Side-chain choices in a minibinder against CcmA

The target was the cell shape determination protein CcmA from Cohnella.

Target sequence: MAEEIRRDLRMIGETSSNGGQFRHVRIVGESVLSSDVDCLKLHCTGELDINGDLKVGGLRLTGECEVKGNLDATKIGGRGEISILAGARLEEVKFTGNIDVKGDCEVGSYRGSGAFTVGGLLSAEILEITMYGPCNAKELGGGTLKIKRSRSAIFSNLIRSKHATVLNTELIEGDSIDIEHTVANVVRGNRVKVGAGCDIDRVEYRGTLQIHKSAIVREQIKL

Starting minibinder sequence: GYYLDMAIIFLEEYFKAKEKREKFKRGEPEEEDEDTTDKEHKAMIEATLKLALKRFLLFLKSQ

Predicted starting complex, target first:
């Protein structure tokens, strides 16, 4: 029977340590945790590599974090970039910057500004994203899905690149869908709002459908 | 294409870290972490500056 005995870990500067079960982890600088980590809170300023799975109550990041395995987190906050090379199971995410998940991602609520890339299914009860860069998922599903392009002149003036700020996905399925600048094969939902810059092969809706005058929807089917 | 935006974000964190250290040096209370040392404050300033510079250099290479 596992007990609640956990120690704190502080890694300041350029450091490395084994993984383990911790209470509070404080990282400042460039650090490596060489195996699985299970902690109640992790606060990182700088760069962190975890060479295993991460289970964390609260993660607060200013910087860059890479998890080689799976991420299981109750709360994620901060600014920067999170890269997960396997799958993710998250409850609450409030994040500015990029989240990249190579596998599937399940989240309760994800509110953010920036970009995301999910290699498989992104499933979210609430997804509210202001896009500042390209967003991708193989499929996107959930309850309330709101994905809009940033209108900030400061950020948008400086993000002109080869890759347009667009959400690309094969399927979006949700209850309430409100999207802009999205390329998809199928969008399926109850209340669907297809905003500016969308290019969608087929929309299937049960309740309502609104289509912005600049959007391309090739086929629409009321279910 | 997102590199410059991230560089600006980390630069903001750098300035926040500098202000936090100045408050610490004046003896003002910290709201979030009572055990932070001056060494840690200096490390946070350095870490955020490195993050900003890294992203800015990636931006220049992407042009």
């Amino acid at each position: 029977m596992a007990e609640e005995i956990r120690r704190d870990l502080r890694m300041i500067g350029e450091t490395s340590s084994n993984g383990g079960q911790f209470r509070h982890v404080r990282i400042v600088g460039e650090s490596v945790l060489s195996s699985d980590v299970d902690c109640l809170k992790l606060h990182c300023t700088g760069e962190l590599d975890i060479n295993g799975d991460l289970k964390v109550g609260g993660l607060r990041l200013t910087g860059e974090c890479e998890v080689k395995g799976n991420l299981d987190a109750t709360k994620i906050g901060g600014r920067g970039e999170i890269s997960i090379l396997a799958g993710a199971r998250l409850e609450e995410v409030k994040f500015t910057g990029n989240i990249d998940v190579k596998g599937d991602c399940e989240v309760g609520s994800y509110r953010g500004s920036g970009a995301f890339t999910v290699g498989g299914l992104l499933s979210a009860e609430i997804l509210e994203i202001t896009m500042y860069g390209p967003c991708n998922a193989k499929e996107l599903g959930g309850g309330t899905l709101k994905i809009k392009r940033s209108r900030s002149a400061i950020f948008s003036n400086l993000i002109r690149s080869k890759h347009a700020t667009v959400l690309n996905t094969e399927l979006i399925e949700g209850d309430s869908i409100d999207i802009e600048h999205t390329v998809a094969n199928v969008v399926r939902g109850n209340r669907v709002k297809v905003g500016a810059g969308c290019d969608i092969d087929r929309v299937e809706y049960r309740g309502t459908l609104q289509i912005h005058k600049s959007a391309i929807v090739r086929e629409q089917i009321k279910l | 294409g997102y590199y410059l935006d991230m560089a600006i974000i980390f630069l903001e964190e750098y300035f926040k870290a500098k202000e936090k250290r100045e408050k610490f040096k004046r003896g003002e209370p910290e709201e979030e972490d009572e055990d932070t040392t001056d060494k840690e404050h200096k490390a946070m300033i350095e870490a955020t500056l490195k993050l900003a510079l890294k992203r800015f250099l990636l931006f220049l290479k992407s042009q």

All structures and binding effects described here were computed rather than measured, and may be mistaken.

The first candidate carried A43→L, in helix 2 of the binder, and came out ahead of the starting design in the prediction. Alanine had rested against the target's V28, whereas leucine reached I12 on another strand. The longer hydrophobic side chain probably covered this nonpolar patch better. The mutation was kept.

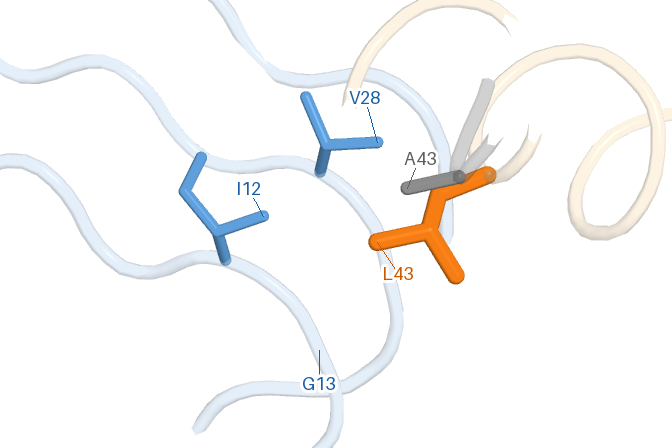
A43→L is shown with the old side chain in gray, the new one in orange and target residues I12, G13 and V28 in blue. Throughout, dashed lines are the polar contacts of just the one model drawn; the discussion ignores those that don't recur across predictions.

The next candidate added D5→F in helix 1, and computed binding went up. Aspartate had only grazed the target's Y132 and I154, while phenylalanine settled against T96, S113 and Y132. An aromatic ring offers more surface than a carboxylate and is easier to remove from water, which may explain the gain. The best design so far now carried A43→L + D5→F.

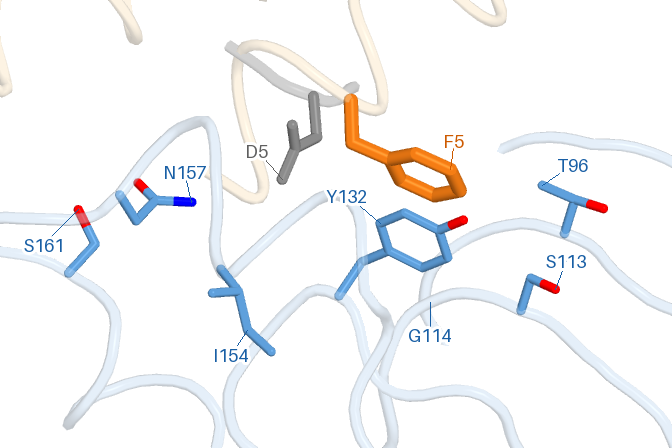
D5→F is shown with target residues including T96, S113, Y132 and I154.

F10→V, also in helix 1, gave a poorer predicted binder than the best design so far. Phenylalanine had lain across the target's loop residues G63 and G80, but valine found no lasting contact. Glycines leave the backbone exposed for a flat ring to cover, and valine was presumably too short to reach it. F10 was retained.

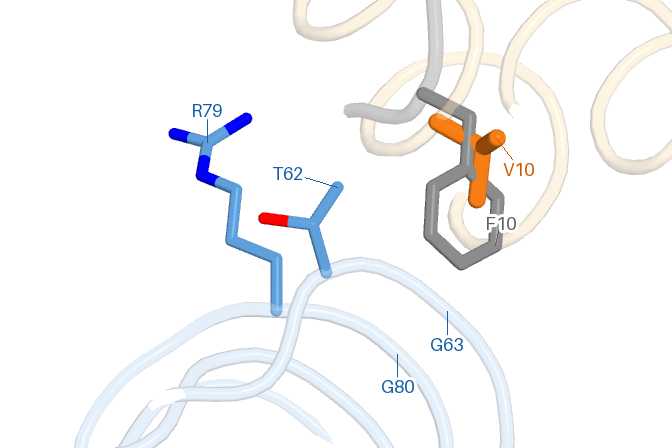
F10→V is shown with target residues T62, G63, R79 and G80.

With F10→Y at the same position, computed binding was essentially unchanged. Tyrosine covered the same glycines and added a hydrogen bond to the backbone of the target's G63, although the binder's Y2 lost its hydrogen bond to the target's E81. Together with the valine result, this suggested that the ring was what mattered. Phenylalanine stayed.

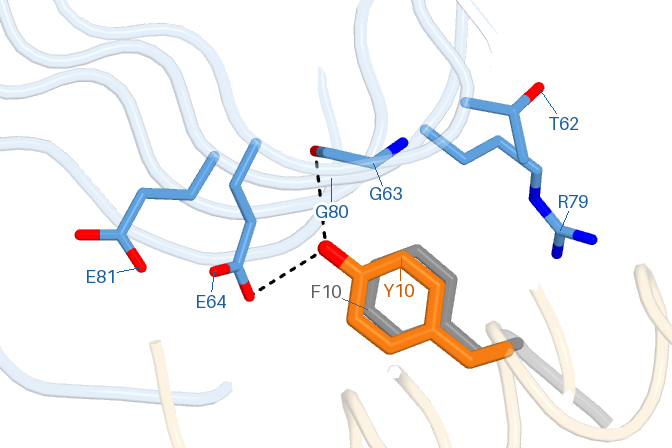
F10→Y is shown with target residues including G63, E64, G80 and E81.

M6→E, in helix 1, was predicted to be harmless but no help, and was not adopted. Methionine had touched the target's G80 and G97, whereas glutamate lay against E81, bringing like charges together. Fresh contacts from the binder's Y2 to the target's G97, G114 and A115 may have offset the expected repulsion.

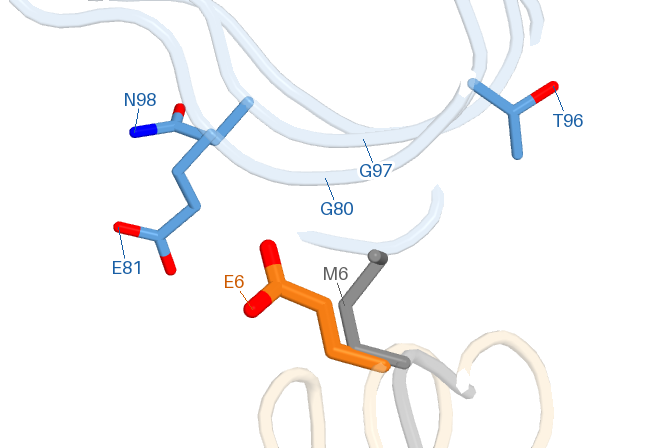
M6→E is shown with target residues including G80, E81 and G97.

The candidate with L51→F in helix 2 came out level with the best design so far. Leucine had contacted the target's G63 and E64, and the ring extended this to G46 and E47. The wider footprint brought no predicted advantage, perhaps because leucine already covered the useful surface. L51 remained.

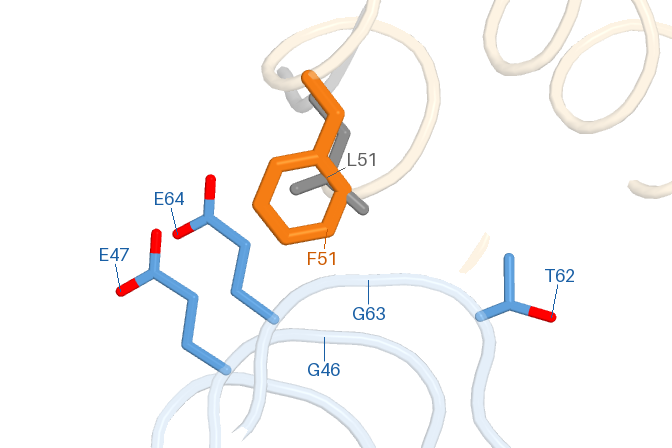
L51→F is shown with target residues including G46, E47, G63 and E64.

With Y2→N, in the binder's N-terminal loop, the modelled interface improved. Tyrosine had leaned on the target's N98, Y132 and G133, with hydrogen bonds to E81 and the N98 backbone. Asparagine simply hydrogen-bonded to N98. Meanwhile the binder's F5 moved from the target's T96 and S113 to G114, and the binder's L51 gained contact with the target's G46 and E47. The smaller residue may have let the helices settle differently, though the contacts alone did not explain the gain. Y2→N joined A43→L + D5→F in the best design so far.

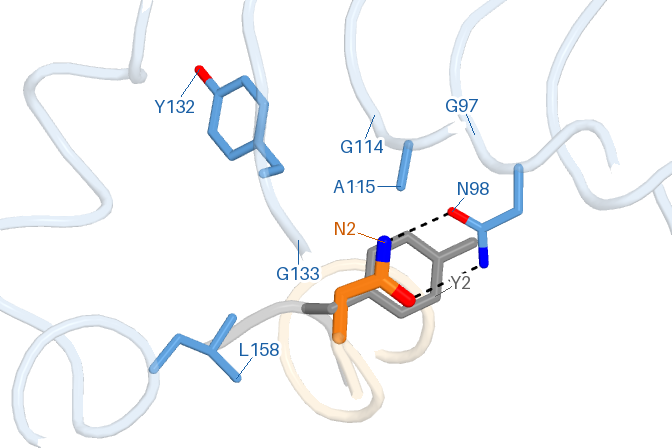
Y2→N is shown with target residues including N98, G114, Y132 and G133.

M44→Q, in helix 2, left computed binding about where it was. Glutamine, similar to methionine in length and flexibility, lay against the same target residues, V28 and T45. The target's R26 gained a hydrogen bond from the binder's T36 and a salt bridge with its E40, without evident benefit. The mutation was not carried forward.

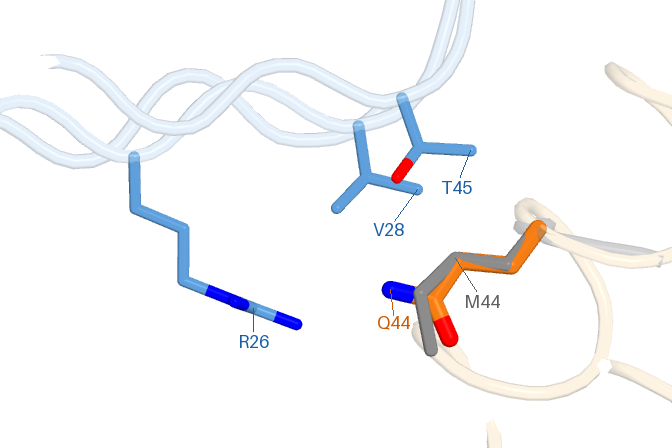
M44→Q is shown with target residues R26, V28 and T45.

Another candidate at that position, M44→Y, came out behind in the prediction and was dropped. Tyrosine still touched the target's V28 and T45, so lost contacts were not the explanation. A bulky, rigid ring may have fitted the space less comfortably than a flexible chain.

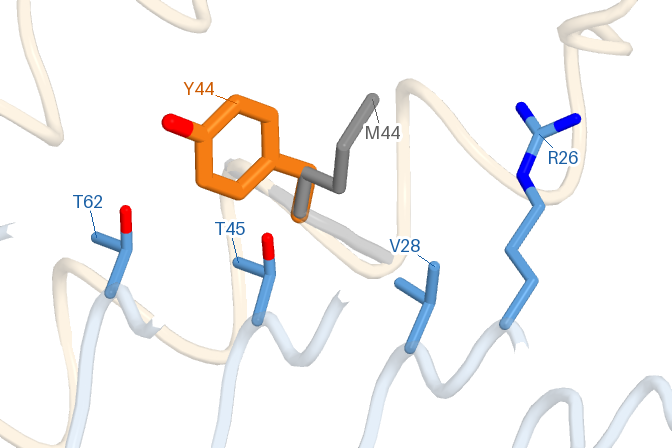
M44→Y is shown with target residues R26, V28, T45 and T62.

E40→R reversed a charge in helix 2, and computed binding went down. Glutamate had formed a salt bridge with the target's R10 and rested against I12. Arginine gave up both and placed its positive charge near R10, most likely turning attraction into repulsion. E40 was retained.

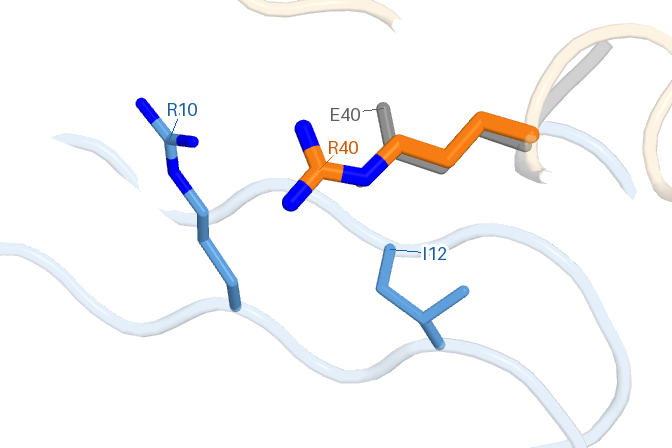
E40→R is shown with target residues R10 and I12.

E12→P, in helix 1, was predicted to be harmful and was set aside. Glutamate had made a salt bridge with the target's R79, which proline scarcely reached. Proline also lacks the amide hydrogen needed for helical hydrogen bonding, so backbone strain may have added to the cost of losing the charge.

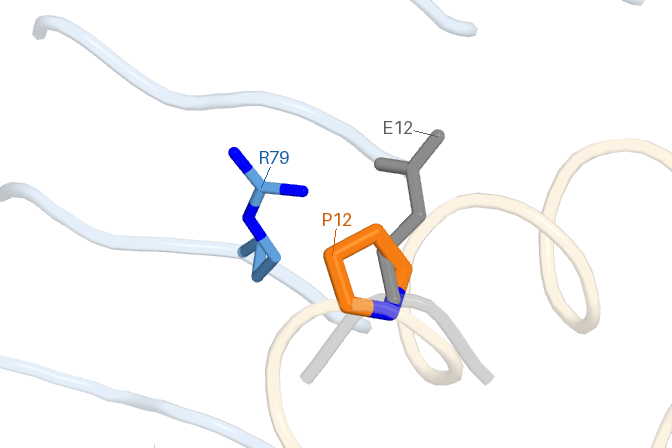
E12→P is shown with target residue R79.

R55→Y, in helix 2, made no appreciable difference to the prediction. Arginine's salt bridges with the target's E64 and E81 gave way to hydrogen bonds from tyrosine, which also lay against E64, while the binder's K54 lost its salt bridge with the target's E47. A neutral donor apparently served this acidic patch about as well as a charged one. Arginine stayed.

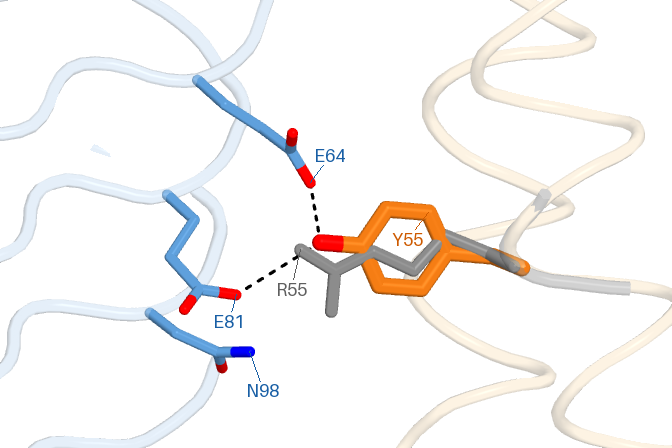
R55→Y is shown with target residues E64, E81 and N98.

With K50→L, in the same helix, computed binding held steady. Lysine had paired with the target's E30, and leucine made no persistent contact with the target. That salt bridge seemed to contribute little, as is common when water competes for the charges. The mutation was not adopted.

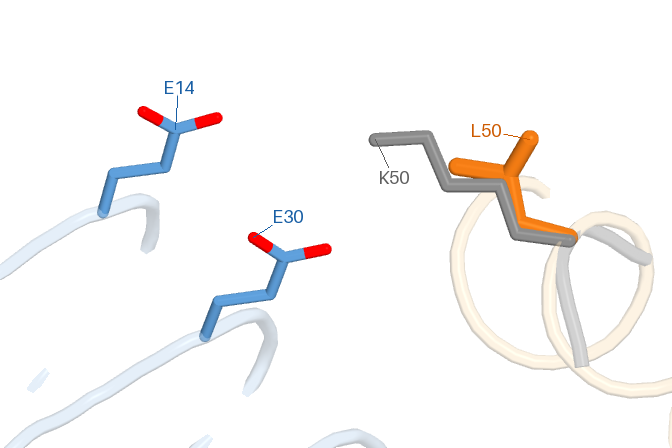
K50→L is shown with target residues E14 and E30.

When M44→S was tried in helix 2, the modelled interface deteriorated sharply. Methionine had sat against the target's V28 and T45, but serine only brushed T45, T62 and R79, and the whole binder shifted. New contacts appeared elsewhere, yet the binder's N2, F5 and M6 lost their respective contacts with the target's N98, G114 and G80. Since glutamine had been tolerated, serine's shortness was a likelier cause than its polarity. M44 was retained.

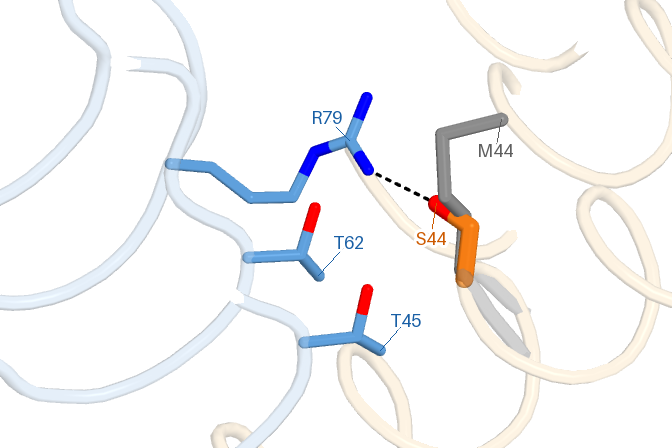
M44→S is shown with target residues T45, T62 and R79, with the old binder laid onto the new pose.

The candidate carrying I9→Y in helix 1 was a poorer predicted binder and was not kept. Both side chains contacted the target's R79 and T96, but with tyrosine present the binder's L51 lost touch with the target's G46 and E47. The larger ring may have disturbed the seating of the other helix.

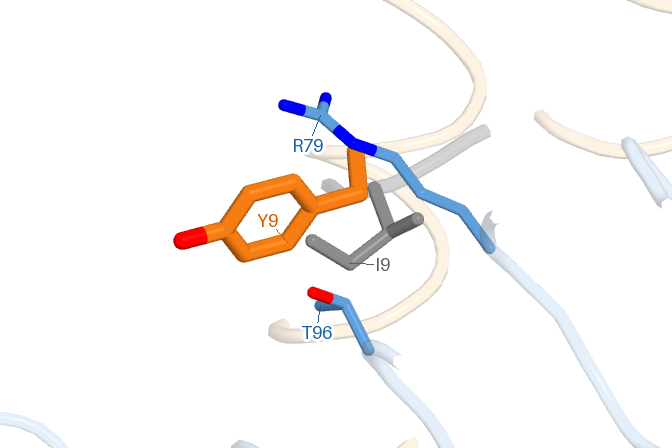
I9→Y is shown with target residues R79 and T96.

The best design overall was Y2→N + D5→F + A43→L. It came out far ahead of the starting design in the prediction, and its interface was modelled with confidence.

Final sequence: GNYLFMAIIFLEEYFKAKEKREKFKRGEPEEEDEDTTDKEHKLMIEATLKLALKRFLLFLKSQ

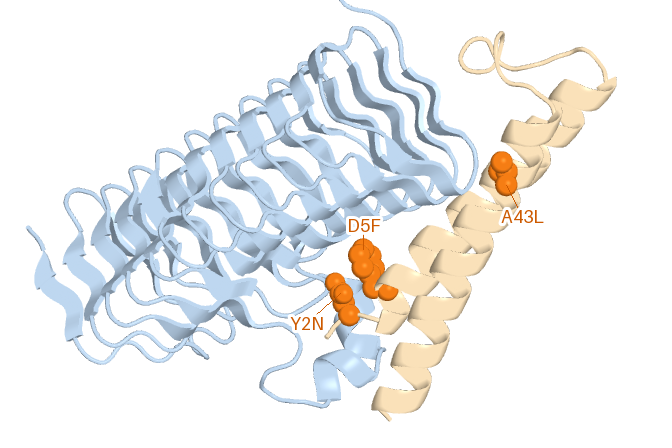
The final complex is shown with the target in pale blue, the binder in pale orange and the side chains of Y2→N + D5→F + A43→L as orange spheres.

Against CcmA, the predictions favored aromatic rings at binder position 5, beside the target's G114 and Y132, and at position 10, over the target's G63 and G80. They preferred asparagine to tyrosine at binder position 2, and isoleucine to tyrosine at position 9. In helix 2 they favored leucine over alanine at position 43, although its contact with the target's I12 did not persist in the final model, and a long, flexible side chain such as methionine or glutamine at position 44, against the target's V28 and T45.

Around these contacts, the predictions favored glutamate at binder positions 12 and 40, facing the target's R79 and R10. Position 55 accepted either arginine or tyrosine as a donor to the target's E64 and E81, and positions 6, 50 and 51 each tolerated the one replacement tried. The changes to avoid in the binder, by these predictions, were a short side chain at 10 or especially 44, a bulky ring at 9 or 44, a positive charge at 40 and proline at 12.